Minibinder design against allophanate hydrolase 2 subunit 1

The site on allophanate hydrolase 2 subunit 1 from Bacillales mixes greasy side chains with charged ones across helices, strands and loops. A binder has to cover such a surface while repaying the cost of stripping water from polar groups on both sides. All structures and binding effects here are computational predictions, with no experimental measurement behind them.

Target sequence: MHPFDPLSDIALHVVERLKAYMRVIERFLDDHVEEQLVEIPVHYGGKDGPDLIPLAEEKGLTPDEVIELHSSTVYTVAMIGFMPGFPYLEGLPDILASTRLPVPRLKVPAGSVGIGGSQTGLYPFESPGGWRIIGRTDAVLFDVRRNPPARFKMGDRVRFIPVKK

Starting binder, 67 residues: SRERRERRIIEEFLEDALETARIYKALPEEGDPEAEYKIRQAKLTLEPTLFNIPKFLVYRARRRRRR

This is the structural model for those sequences.
Amino acid sequence: MHPFDPLSDIALHVVERLKAYMRVIERFLDDHVEEQLVEIPVHYGGKDGPDLIPLAEEKGLTPDEVIELHSSTVYTVAMIGFMPGFPYLEGLPDILASTRLPVPRLKVPAGSVGIGGSQTGLYPFESPGGWRIIGRTDAVLFDVRRNPPARFKMGDRVRFIPVKK
Amino acid sequence: SRERRERRIIEEFLEDALETARIYKALPEEGDPEAEYKIRQAKLTLEPTLFNIPKFLVYRARRRRRR
């Protein structure tokens, strides 16, 4: 007799997958990784960055000041996760740190550049999400035909280059 | 502390993954004809998070040893 309990089923799955990955994860780490600087062109604001103006207003900054602060910083990829190839970037200026949207968007476009908490990052694929979206890139962030398929890896440095459409 | 900062990074990562899972894959109710599908999709949505938490932990532990 097995009662219907989807939460317990998912919890068991989580425990078993974490155990399995811990046993083998060192095989997937690259101990000889050279850090690279990745420059990403970004169209800030407008339809591509719907949260730029509201975020600037919350911070007492102009949109151009937000762009300058965000793009003049060289970030470090702290972790790849959430979705394949999504980089969590460290180094965001403290003034730009922002809580997630109270109601997440159902469709954040692929290439969207966002701020979530004290980090910035980019959505490789269309996804729901609650990060503040300040711009978008046409750069390919994940491509299964490449080796490796993700544009970013832990330890890489990232700089955003403002561009006009 | 360093341990607390690393925990915060993991917590933010988990928060994003859980937010997405809640949006895509609400848990099915008993009798839902799509129950198996919904449970499978929730598991698949979590899989990248489950892989990357161990990777982050080992990566950070190796960096601490080099100091």

Each trial mutates the parent sequence, the best binder so far, and is compared with it.

Trial 1. p.Arg8Tyr changes helix 1 of the starting binder, which has no reliable placement from which to read contacts. The result is a predicted gain, and the mutation is kept. Tyr8 makes no lasting contact with the target, so contacts do not explain the improvement.

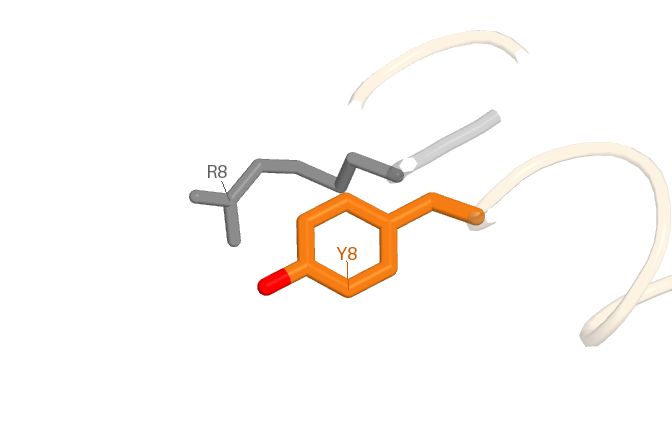
The p.Arg8Tyr site has no target residue near enough to draw; close-ups show old side chains in gray, new ones in orange and target residues in blue. Only one of the repeated predictions is pictured each time, with dashes for its possible hydrogen bonds; some don't hold up in repeat predictions, and the text doesn't count them.

Trial 2. p.Phe51His and p.Tyr59Val alter helix 2. Phe51 lies against target Tyr21, Ile25 and Phe28, while Tyr59 hydrogen-bonds to target Glu35 and rests on Met154 and Gly155. A large predicted loss follows, and the binder can no longer be placed reliably. Histidine is more polar than phenylalanine, and valine lacks tyrosine's reach and hydroxyl; either could be responsible.

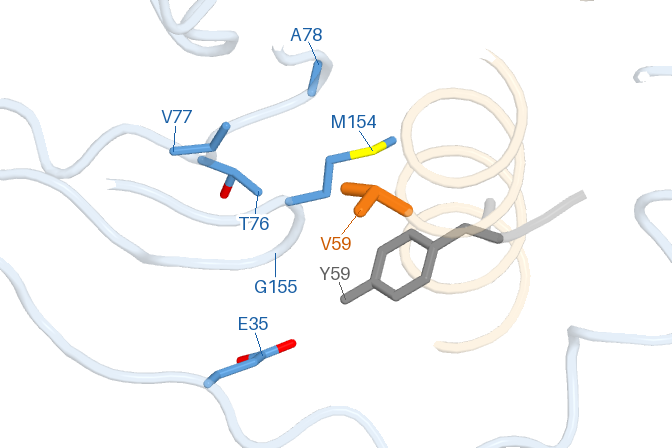
p.Tyr59Val with target Glu35, Met154 and Gly155.

Trial 3. p.Glu12Ala shortens a helix 1 residue that hydrogen-bonds to target Gln119 and the Ser118 backbone, touches Gly117, and bonds to Arg100 through its own backbone. This brings a predicted loss and an uncertain binding mode. A methyl group probably cannot replace the carboxylate in this polar network.

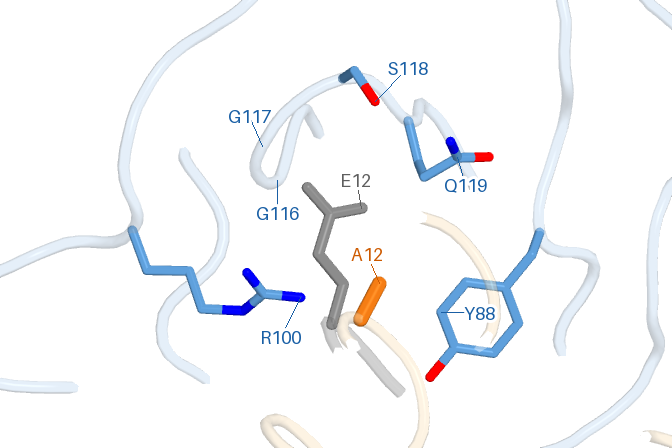
p.Glu12Ala with target Arg100, Gly117, Ser118 and Gln119.

Trial 4. p.Phe51Glu comes with p.Pro54Arg. Phe51 covers target Tyr21, Ile25 and Phe28, and Pro54 nestles among target Leu18, Tyr21, Met22 and Ile25. The pair gives a large predicted loss, with no dependable pose. Burying charges against this nonpolar face is probably costly, though the two effects cannot be separated.

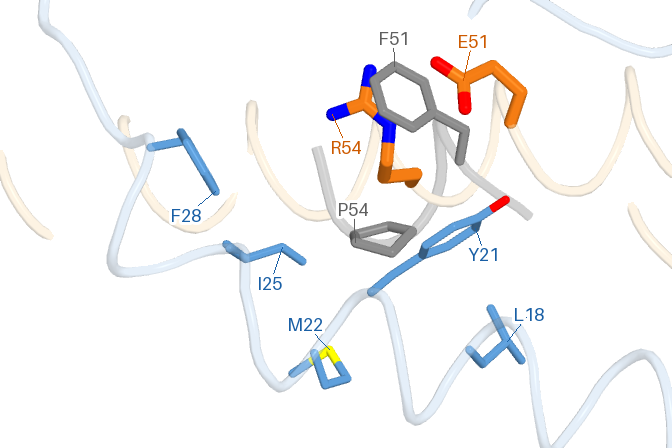
p.Phe51Glu and p.Pro54Arg with target Leu18, Tyr21, Met22, Ile25 and Phe28.

Trial 5. p.Arg4Glu and p.Phe13Ala both fall in helix 1. Arg4 has no persistent partner, and Phe13 leans on target Met79 and Tyr88. Together they yield a predicted gain and join the parent sequence. Glu4 stays free, Ala13 touches the same two residues, and binder Tyr8 now meets and hydrogen-bonds to target Ser118, whose backbone bond to binder Glu12 disappears. The smaller side chain may let the helix settle, or the charge reversal may suit this arginine-rich binder; neither is tested alone.

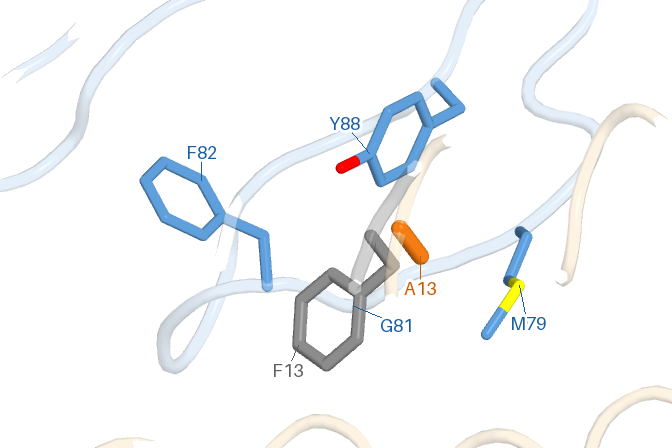
p.Phe13Ala with target Met79, Phe82 and Tyr88.

Trial 6. p.Ala42Arg enlarges a helix 2 residue that only grazes target Ile10. The predicted loss is large. Arg42 merely brushes target Phe4, and although contacts form elsewhere, binder Pro28 and Ile39 leave target Pro6 and binder Glu19 loses its bond to the target Gly130 backbone. The bulky side chain may shift how the binder sits.

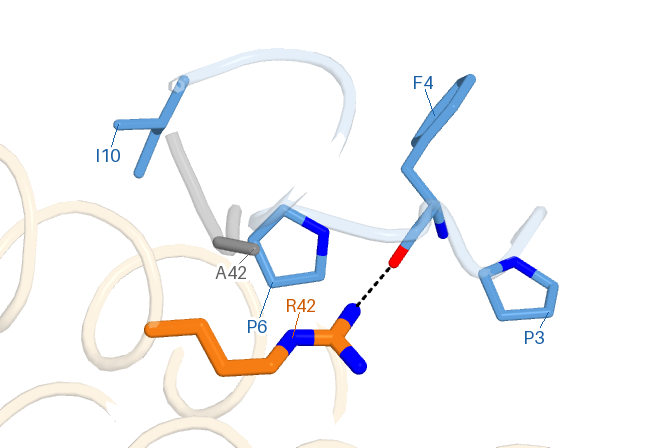
p.Ala42Arg with target Phe4, Pro6 and Ile10.

Trial 7. p.Tyr8Glu replaces a ring that now lies along target Ser118 and Gln119, hydrogen-bonding to the serine's side chain and backbone. It registers as a predicted loss. Glu8 keeps only the side-chain bond, and among other shifts the salt bridge from binder Lys43 to target Asp9 goes. The ring's broader surface may matter, though its benefit first appeared without steady contacts.

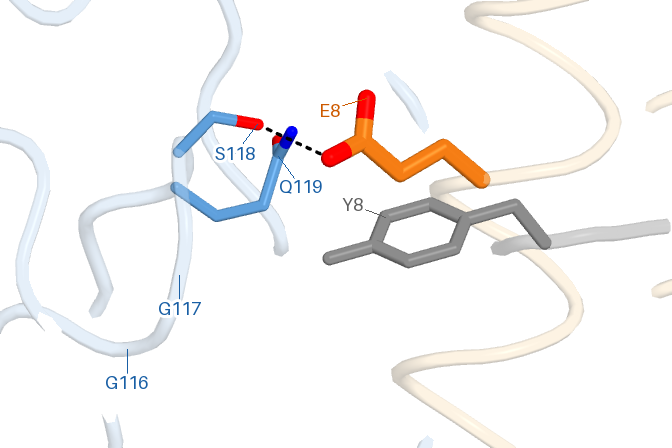
p.Tyr8Glu with target Ser118 and Gln119.

Trial 8. p.Val58Thr swaps a methyl for a hydroxyl where helix 2 meets target Ile25 and Leu29. Predicted binding is essentially unchanged, and the parent sequence keeps valine. Thr58 retains both contacts, probably because it has the same branched shape, while binder Asn52 slips away from target Gly81.

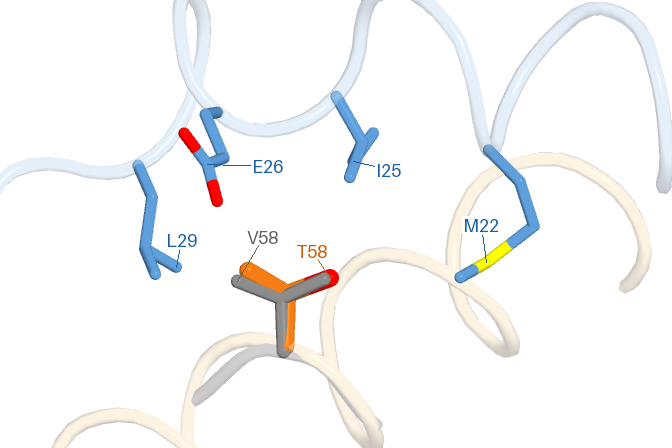
p.Val58Thr with target Ile25 and Leu29.

Trial 9. p.Glu47Lys reverses a helix 2 charge that pairs with target Arg17; Glu47 also touches and hydrogen-bonds to target Tyr21. The outcome is a predicted loss. Lys47 finds no steady partner, and despite a few new contacts elsewhere, those with target Pro6 and Asp9 lapse. Repulsion from Arg17 in place of attraction is a likely cause.

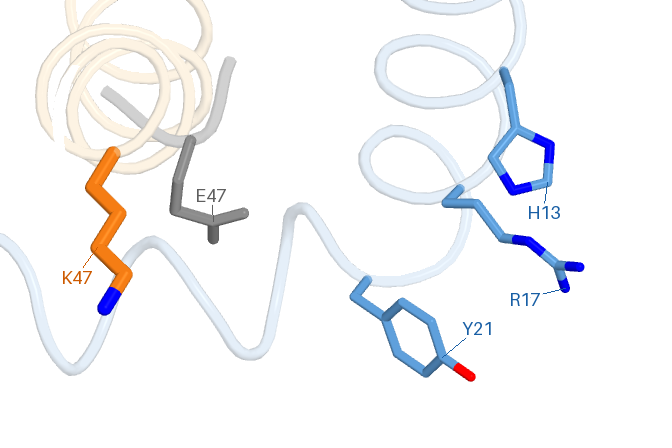
p.Glu47Lys with target His13, Arg17 and Tyr21.

Trial 10. p.Ile9Asp puts an acid in helix 1 where isoleucine rests against target Met79. A large predicted loss results, leaving the binder's position unresolved. Aspartate offers methionine little nonpolar surface and may also be repelled by nearby target Glu90.

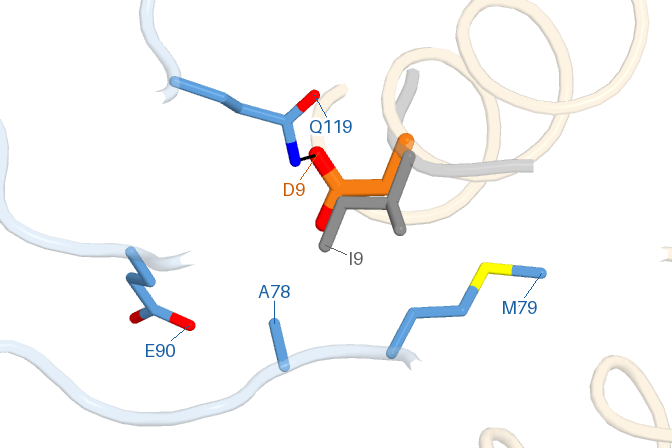
p.Ile9Asp with target Met79, Glu90 and Gln119.

Trial 11. p.Ala17His extends a helix 1 residue that just reaches target Phe82. This produces a large predicted gain and is carried forward. His17 now sits against Phe82, and binder Glu15 and Glu19 engage target Arg100, the latter through a salt bridge, while some contacts with target Met79, Gly81 and Pro84 drop away. The imidazole ring probably fills space beside the phenyl ring that alanine leaves empty.

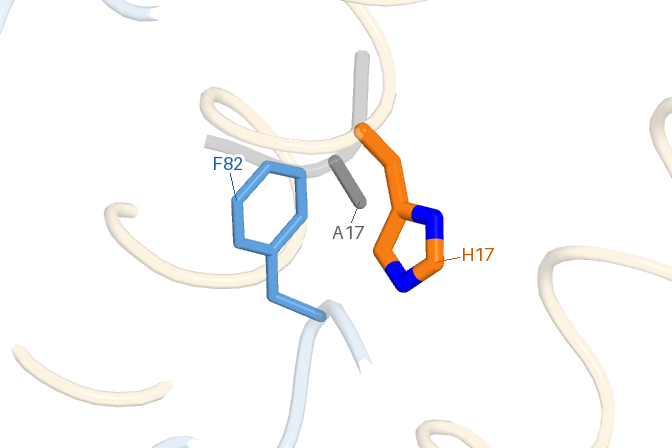
p.Ala17His with target Phe82.

Trial 12. p.Asn52Asp changes a helix 2 amide that hydrogen-bonds to the backbone of target Ile80. Despite the similar shape, there is a large predicted loss and no trustworthy placement. Asparagine may donate its bond to a backbone carbonyl, which aspartate's carboxylate cannot do.

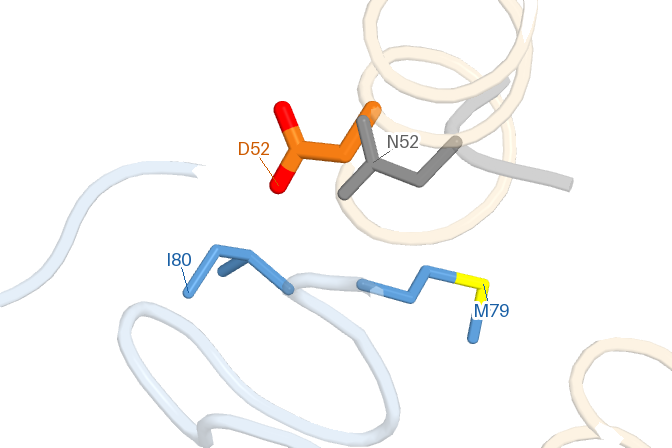
p.Asn52Asp with target Met79 and Ile80.

Trial 13. p.Glu12Ala returns alongside p.Thr20Ala. Glu12 now holds target Arg100 by a salt bridge as well as a backbone hydrogen bond, and Thr20 touches target Phe82 and Pro128. The combination causes a large predicted loss, and the pose becomes doubtful. Removing the carboxylate probably contributes, as trial 3 suggests, but the share due to Thr20 is unknown.

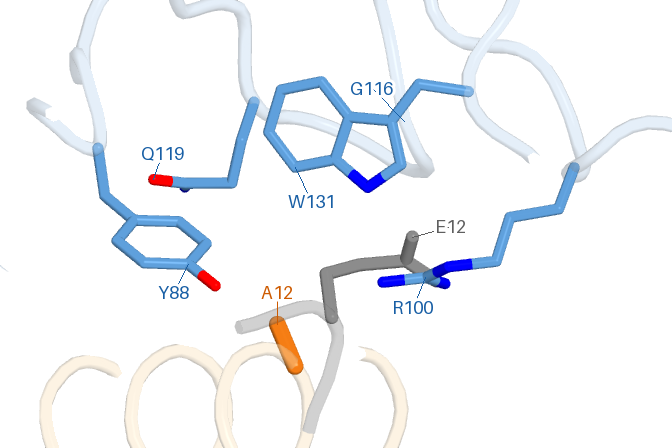
p.Glu12Ala with target Tyr88, Arg100 and Gln119.

Trial 14. p.Ala21Gly and p.Thr49Val change one residue in each helix. Ala21 has no regular target contact, whereas Thr49 hydrogen-bonds to the backbone of target Phe82. They lead to a large predicted loss, with no settled binding mode. Valine lacks the hydroxyl for that bond, and glycine may loosen helix 1; either or both could matter.

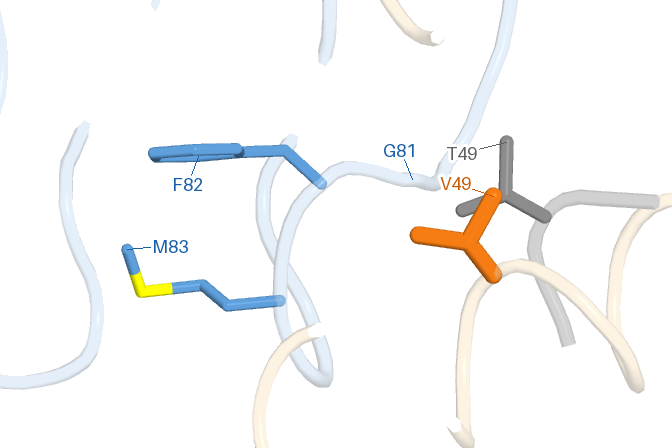
p.Thr49Val with target Gly81, Phe82 and Met83.

Trial 15. p.Glu15Ala and p.Asp16Glu alter neighbors in helix 1. Glu15 lies along target Arg100; Asp16 forms a salt bridge with it, hydrogen-bonds to target Tyr88 and Trp131, and touches Phe82. Predicted binding suffers a large loss, and the complex is no longer well defined. An extra methylene may push the carboxylate at 16 out of register, although the shortening at 15 could also be responsible.

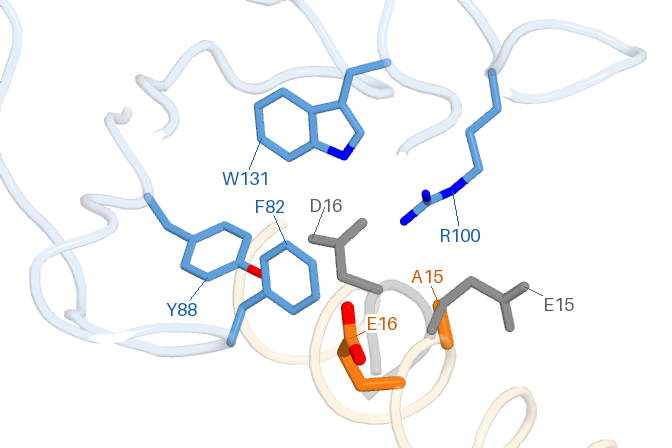
p.Glu15Ala and p.Asp16Glu, laid onto the parent sequence's pose, with target Phe82, Tyr88, Arg100 and Trp131.

Trial 16. p.Arg60Gln neutralizes a helix 2 residue that forms a salt bridge with target Glu90. The change gives a large predicted loss. Gln60 only skims target Ala78, and binder Glu47 no longer rests against the ring of target Tyr21. Glutamine probably lacks both the charge and the length to hold Glu90.

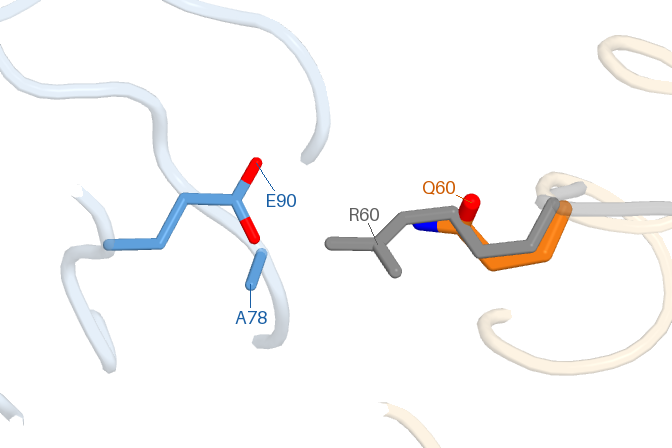
p.Arg60Gln with target Ala78 and Glu90.

The best design is that of trial 11, carrying p.Arg4Glu, p.Arg8Tyr, p.Phe13Ala and p.Ala17His. It shows a large predicted gain over the start, and its interface is modelled with confidence.

Final binder: SREERERYIIEEALEDHLETARIYKALPEEGDPEAEYKIRQAKLTLEPTLFNIPKFLVYRARRRRRR

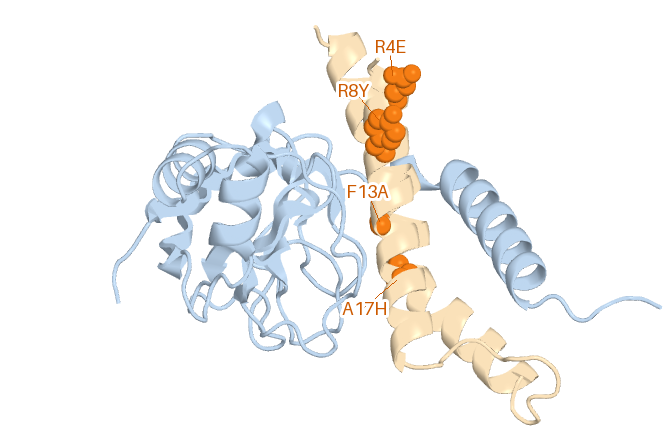
The final complex, with the target pale blue, the binder pale orange and side chains that differ from the start as orange spheres.

The predictions favor nonpolar cover for the target's greasy patches. Binder Leu50, Phe51, Ile53, Pro54 and Val58 spread over the face bearing target Leu18, Tyr21, Met22 and Ile25, and position 58 also tolerates threonine. Binder Ile9 covers target Met79, and histidine at 17 suits target Phe82 better than alanine. Tyrosine is preferred at binder position 8, though it has no steady contact in the final model.

They also favor matched polar partners. Binder acids at 12, 16 and 19 surround target Arg100, binder Glu47 meets target Arg17, and binder Arg60 meets target Glu90. Binder Asn52 and Thr49 hydrogen-bond to the backbone of target Ile80 and Phe82, and binder Tyr59 to target Glu35.

The changes to avoid, by these predictions, are an acid at binder position 9 or 52, arginine at 42, and removing or reversing the charge at 12, 47 or 60. Binder Glu15, Asp16, Thr20, Ala21, Thr49, Phe51, Pro54 and Tyr59 also seem best kept, though that evidence comes only from paired mutations.